# Edits to an antibody Fv against ribosomal protein L14e

The target was L14e, a protein of the archaeal 50S ribosomal subunit. The modelled site combined a loop rich in basic residues with neighbouring hydrophobic side chains.

Target sequence: MIIMEIGRVCIKTKGREAGQKVVVLSDVKSGKVLVDGEKVKRKECNVLHLFPLKDKVSVGKDAKHEEVVKVLKG

Starting design: VH: QVQLVQSGAEVKKPGASVKVSCKASGYTFTSLSINWVRQATGQGLEWMGWIFPKYGLTGYAQKFQGRVTMTRNTSISTAYMELSSLRSEDTAVYYCARDYEELDLWLFSYWGQGTTVTVSS VL: QSVLTQPPSVSAAPGQKVTISCSGSSSNIGINSVSWYQQLPGTAPKLLIYDDNKRPSGIPDRFSGSKSGTSATLGITGLQTGDEADYYCGTEEGSINGPVVFGGGTKLTVL

Structure prediction before any mutation:
Amino acid sequence: MIIMEIGRVCIKTKGREAGQKVVVLSDVKSGKVLVDGEKVKRKECNVLHLFPLKDKVSVGKDAKHEEVVKVLKG
Amino acid sequence: QVQLVQSGAEVKKPGASVKVSCKASGYTFTSLSINWVRQATGQGLEWMGWIFPKYGLTGYAQKFQGRVTMTRNTSISTAYMELSSLRSEDTAVYYCARDYEELDLWLFSYWGQGTTVTVSS
Amino acid sequence: QSVLTQPPSVSAAPGQKVTISCSGSSSNIGINSVSWYQQLPGTAPKLLIYDDNKRPSGIPDRFSGSKSGTSATLGITGLQTGDEADYYCGTEEGSINGPVVFGGGTKLTVL
Repeated sequence: MIIMEIGRVCIKTKGREAGQKVVVLSDVKSGKVLVDGEKVKRKECNVLHLFPLKDKVSVGKDAKHEEVVKVLKG
Repeated sequence: QVQLVQSGAEVKKPGASVKVSCKASGYTFTSLSINWVRQATGQGLEWMGWIFPKYGLTGYAQKFQGRVTMTRNTSISTAYMELSSLRSEDTAVYYCARDYEELDLWLFSYWGQGTTVTVSS
Repeated sequence: QSVLTQPPSVSAAPGQKVTISCSGSSSNIGINSVSWYQQLPGTAPKLLIYDDNKRPSGIPDRFSGSKSGTSATLGITGLQTGDEADYYCGTEEGSINGPVVFGGGTKLTVL
């Protein structure tokens, strides 16, 4: 079962950044999660605007942007 | 300028399938989702599902799961919606609609002209 | 039937003002942006209001939107006969009904 959780890799499906990979960095709160990606600056994102992938990466909620980019490329 | 042009009207018998096309122009086809929305005569709008053409990602409204398939051909910038096991209550105008480019919302800024599908015995 | 409730019809004379309501819930309008679409007779819907109260380019300022709690309102002032159309609210919902939910539509008649 694919769950929206810290380390989940998603495709952002809306807006100027549509098609970009992001990593979830928080639990879901009020329908939103914190995301970060190589081409997506860290921000809250509505879970309805994300397509979750099977991939999970090893990061913590306090991961720096550089760490997120590294695990998305790795 | 952005334009979505749909295939022509269809008349089908119950139990058949229909495949409606939606040819996009005026933007990068792979960059934004195409949504499918239908409207029975004198009725409201009903969201059916979407496709993100870059990766062929899809999602369908629960009501249509198992009967609808959304596909695309990126080389001709065309999205498709196929609805199977047709019933008379599937008689409707079927629209394709593109996401708003600049906002993170399910928001439909451009619509095709609509395709009338009539299901009758 | 519709996840979002709209009055079936409203009417007013040319030059007057009308409002169209859209009633939802804490799982949709309460936490998500509201949009409005205008559908002129025989045509596809057109985006009229997005993000609760914003207008796309080309939509005159006599069309306005607002949201309070779990309800939204479309306001139209200076009514013209060309405003005679069906109006739909829309929003997002993270449920079996979603991600996209619409109101049942409101037919505006300009007398």

Residues are numbered sequentially along each chain; the binder's are marked VH or VL, and unmarked ones are the target's. The site covered I11 to G19, K43, N46 to H49, and F51. All structures were predicted, and every effect reported here came from a computed assessment of the interface, not a measurement. Each design was compared with its parent, the best design up to that point.

1. VH L103K, L105R and L107V, all in CDR-H3, gave a much lower predicted affinity. In the parent, VH L103 made a backbone hydrogen bond with G15, VH L105 grazed K14 and H49, and VH L107 had no consistent contact. The variant could not be placed reliably on the target. Adding positive charges beside the basic loop may have caused repulsion.

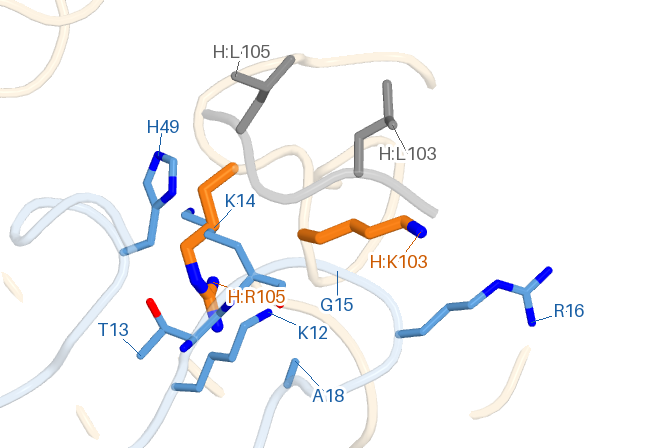
VH L103K and L105R are overlaid on the parent's pose near K14, G15 and H49, with old side chains gray, new ones orange and target residues blue. Each close-up shows one of several predicted models, with close polar atoms joined by dashes; the discussion ignores those that don't recur across predictions.

2. With VH F52L and L57V in CDR-H2 and VH W106S in CDR-H3, predicted affinity was far lower. VH F52 had rested against A18 and G19, whereas leucine only brushed the surface. VH V57 kept F51 but lost I11. VH S106 hydrogen-bonded to K14, replacing the tryptophan's packing there and its bond to the L48 backbone. Elsewhere, VH L103 lost its bond to G15, while VH S33 gained one to T13 and VL P99 met L48. The smaller side chains probably left the interface underfilled.

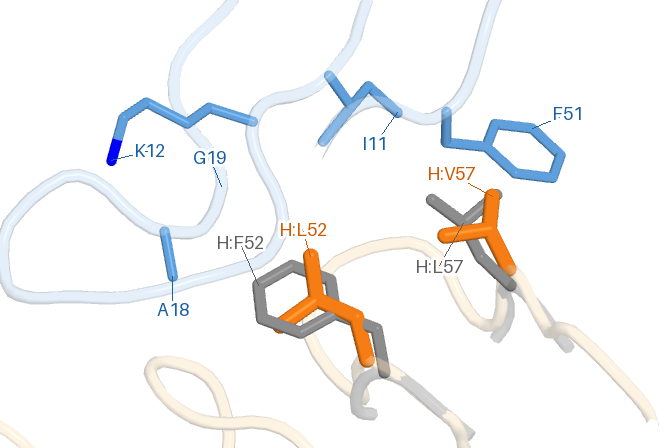
VH F52L and L57V are shown with I11, A18, G19 and F51.

3. Combining VH S31N, Y55F and D104R lowered predicted affinity sharply. VH S31 in CDR-H1 had scarcely reached A18, while VH Y55 in CDR-H2 lay against I11 and G19 and hydrogen-bonded to the G19 backbone. VH D104 in CDR-H3, although near the acidic E17, had formed salt bridges with K12 and K43. No dependable complex emerged. Reversing that charge probably hurt, as could removing the tyrosine hydroxyl.

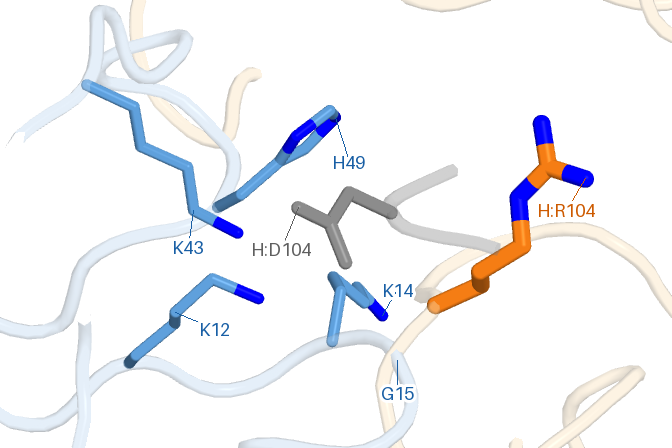
VH D104R is overlaid on the parent's pose among K12, K14 and K43.

4. VH F52Y, Y55Q and D104Q also left predicted affinity much lower. The binding geometry was uncertain, but the edits added a hydroxyl to the ring beside A18, removed the ring against I11 and neutralised the partner of K12 and K43. Glutamine can hydrogen-bond to lysine but cannot form a salt bridge, which may account for part of the loss.

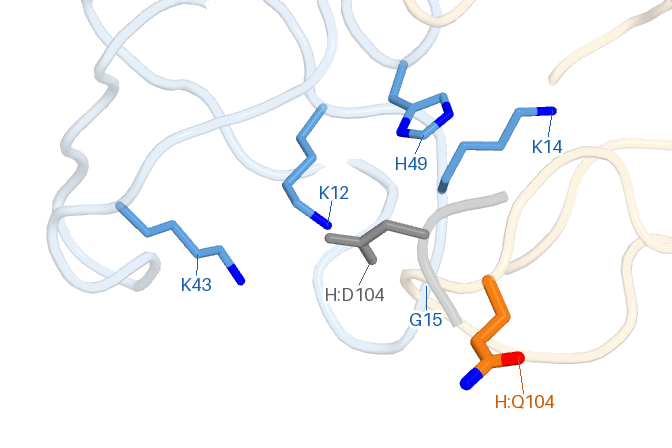
VH D104Q is drawn on the parent's pose with K12, K14 and K43.

5. For VH W106Q with VL E92T and G94I in CDR-L3, predicted affinity was far below the parent's. VH W106 had contacted K14 and L48, VL E92 had packed against and hydrogen-bonded to H49, and VL G94 had skimmed L48. Without a trustworthy pose, the lost aromatic ring and the shorter reach toward H49 remained only plausible causes.

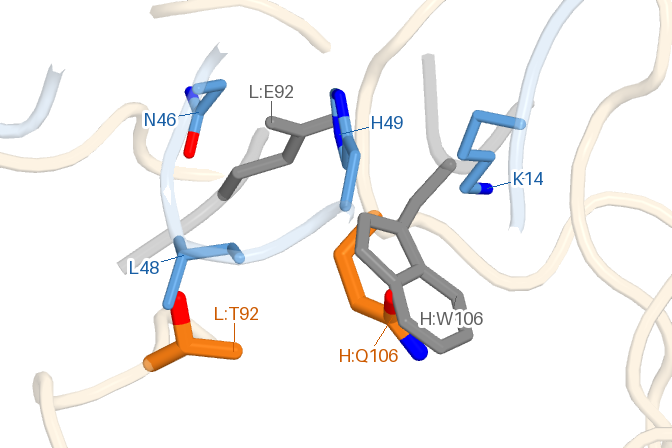
VH W106Q and VL E92T are shown with K14, L48 and H49.

6. The pair VH Y55V and D104N produced a large fall in predicted affinity. Valine lacks the ring and hydroxyl that tyrosine presented to I11 and G19, and asparagine keeps aspartate's size without the charge that paired with K12 and K43. The new contacts could not be established, and either edit might have been responsible.

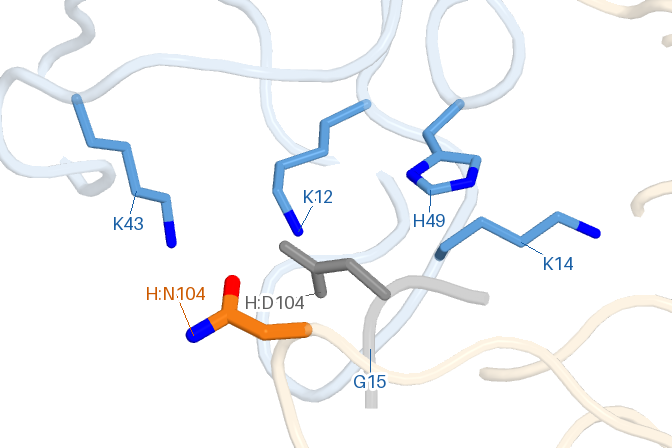
VH D104N is placed on the parent's pose beside K12, K14 and K43.

7. After VH S33D in CDR-H1 with VH L103K and L105E, predicted affinity was much lower. The edits put charges at a light contact with T13, at the backbone link to G15 and at the edge of K14 and H49, and no reliable pose resulted. VH L103K was shared with design 1, making it a suspect, although it was never tested alone.

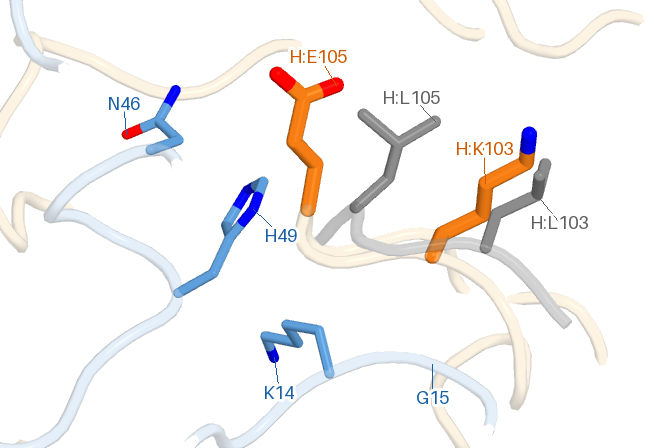
VH L103K and L105E are overlaid on the parent's pose near K14, G15 and H49.

8. VL G94N alone gave a higher predicted affinity. Glycine had hardly reached L48, whereas asparagine packed against it. A side chain at this CDR-L3 position apparently covered more of the target's leucine. The edit was carried forward.

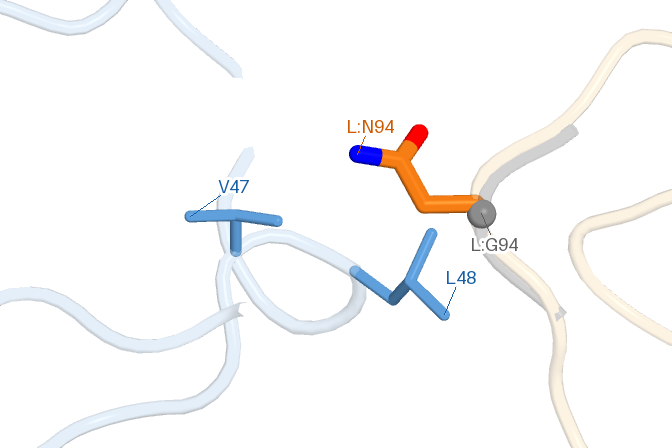
VL G94N is shown beside V47 and L48.

9. VH S33V, E101K and W106F together raised predicted affinity. VH V33 lightly touched K14 as well as T13. In CDR-H3, VH K101 only grazed G15 and R16 in this model, where glutamate had made a backbone hydrogen bond with R16. VH F106 lost the bond to L48 but stayed against K14, and VL P99 gained packing on L48. An aromatic ring at VH 106 thus seemed sufficient without the hydrogen bond, though the contacts did not clearly explain the gain. All three edits entered the parent.

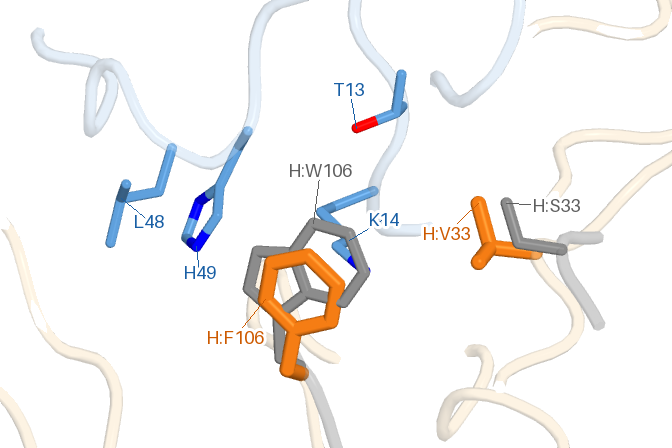
VH W106F and S33V are shown with T13, K14, L48 and H49.

10. With VH E102P and the reversion VH F106W, predicted affinity dropped steeply. VH E102 in CDR-H3 had formed a salt bridge with R16, and VH F106 had lain against K14; the variant's placement was uncertain. Because earlier parents accommodated tryptophan, suspicion fell on proline, which removes the charge and restricts the backbone, but the edits were not separated.

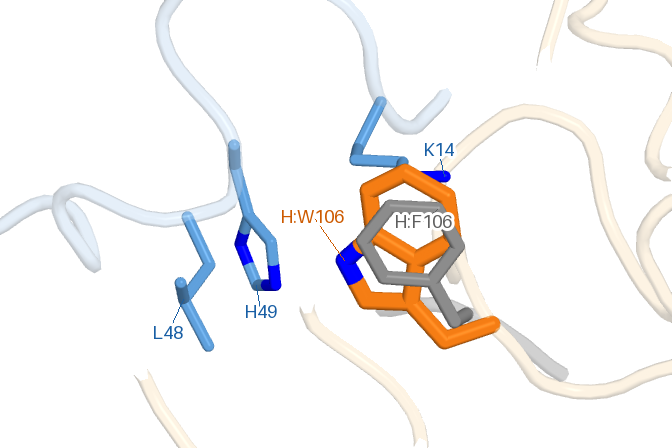
VH F106W is drawn on the parent's pose with K14, L48 and H49.

11. VH E102F with VL E92V made predicted affinity far lower. Both edits replaced glutamates with hydrophobic residues unable to keep the salt bridge to R16 or the hydrogen bond to H49. No convincing complex was predicted, and the loss of either polar contact could have contributed.

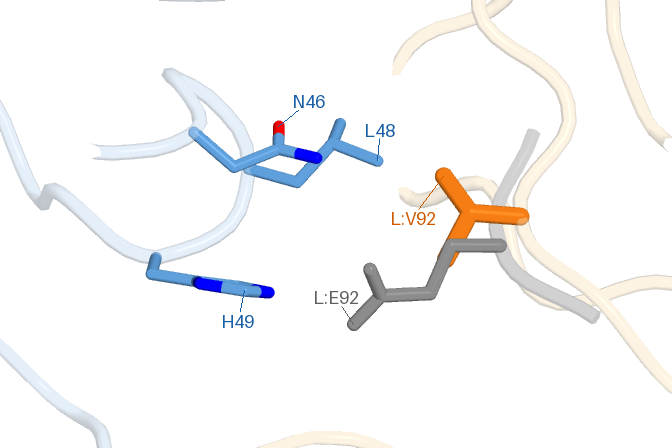
VL E92V is overlaid on the parent's pose near N46, L48 and H49.

12. The design carrying VH S31G, V33A and D99S had a much lower predicted affinity. The two CDR-H1 positions had made only marginal contacts, but VH D99 in CDR-H3 had packed against K14 and formed a salt bridge with it. Losing that pairing was the likeliest explanation, although there was no reliable pose or single edit to confirm it.

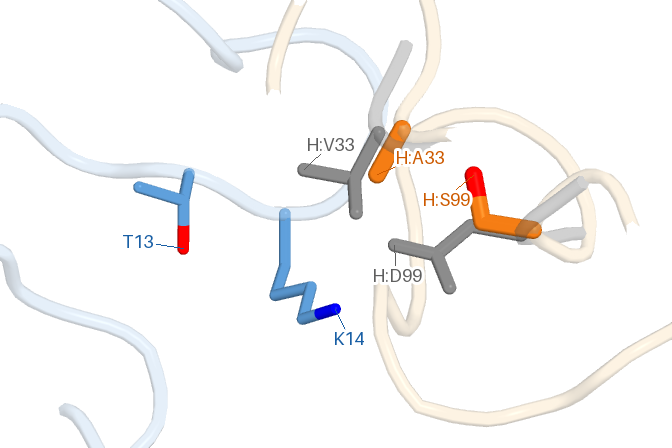
VH D99S and V33A are placed on the parent's pose beside T13 and K14.

13. When VH L105A was paired with VL I31K in CDR-L1, predicted affinity was higher. Alanine kept leucine's faint contact with K14 and H49, while VL K31 had no persistent partner where isoleucine had brushed the target's S30. Elsewhere, VH F52 gained packing on I11, and VH D104 lost a backbone hydrogen bond to H49. These shifts offered no clear explanation. Both edits were retained.

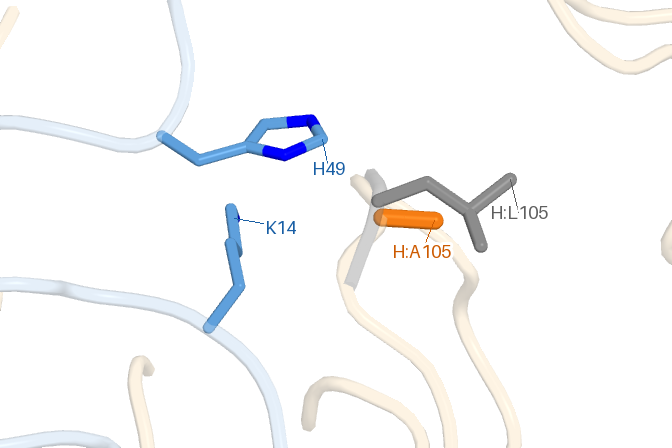
VH L105A is shown with K14 and H49.

14. VL N94I left predicted affinity essentially unchanged. Isoleucine kept the packing on L48 and extended it to the target's G31 and V47. The position appeared to accept polar and hydrophobic side chains alike, with no evident benefit from broader contact. The parent kept asparagine.

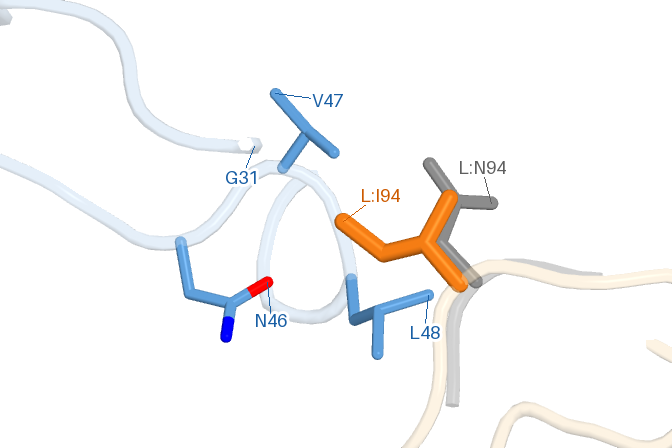
VL N94I is shown with the target's G31, V47 and L48.

15. VH F52W and K101Y resulted in a far lower predicted affinity. Tryptophan added K12 to phenylalanine's contacts. Tyrosine packed on R16, kept the backbone hydrogen bond that VH K101 made in this parent and removed a like-charge pairing. VH D104 also gained a salt bridge with K43, and VL N94 a hydrogen bond to N46. However, VH Y55 lost both its packing and its bond with G19, and VH L57 lost I11. The larger ring may have displaced its CDR-H2 neighbours, and neither edit was kept.

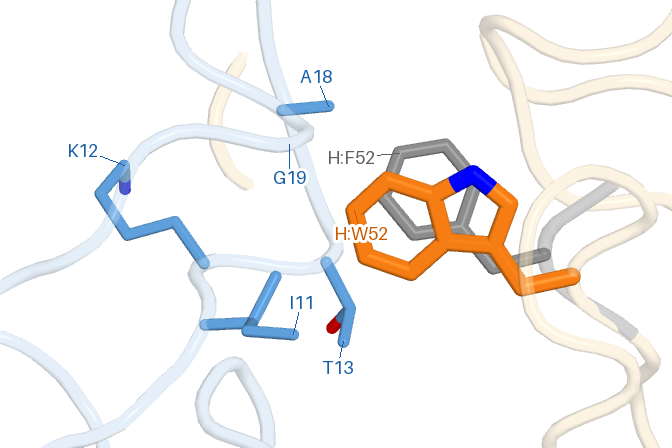
VH F52W is shown with I11, K12, T13, A18 and G19.

Design 13 was the best overall, with a confidently modelled interface and a predicted affinity far higher than the starting design's. It carried VH S33V, E101K, L105A and W106F, together with VL I31K and G94N.

Final design: VH: QVQLVQSGAEVKKPGASVKVSCKASGYTFTSLVINWVRQATGQGLEWMGWIFPKYGLTGYAQKFQGRVTMTRNTSISTAYMELSSLRSEDTAVYYCARDYKELDAFLFSYWGQGTTVTVSS VL: QSVLTQPPSVSAAPGQKVTISCSGSSSNIGKNSVSWYQQLPGTAPKLLIYDDNKRPSGIPDRFSGSKSGTSATLGITGLQTGDEADYYCGTEENSINGPVVFGGGTKLTVL

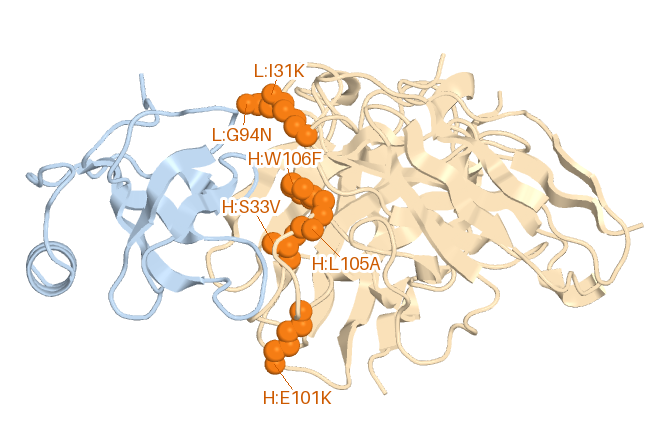
The final complex is shown with the target pale blue, the binder pale orange and side chains that differ from the start as orange spheres.

The predictions favoured an acidic CDR-H3 facing the basic loop, with VH D99 on K14, VH E102 on R16 and VH D104 on K12, and an aromatic ring at VH 106 against K14. They also favoured aromatic and aliphatic side chains at VH W50, F52, Y55 and L57 over I11, A18, G19 and F51, with the tyrosine hydrogen-bonded to G19. Polar VL N32 and E92 hydrogen-bonded to N46 and H49, while VL P99 and an asparagine or isoleucine at VL 94 covered L48.

Only VL 94 was varied alone, so the other preferences were inferred from contacts and combined edits. On that basis, the predictions disfavoured removing the salt-bridging acids or VL E92, charging VH 103 and 105, shrinking the CDR-H2 side chains or enlarging VH 52. Lysine was tolerated at VH 101 and VL 31, which suggested that the placement of charge mattered more than its total.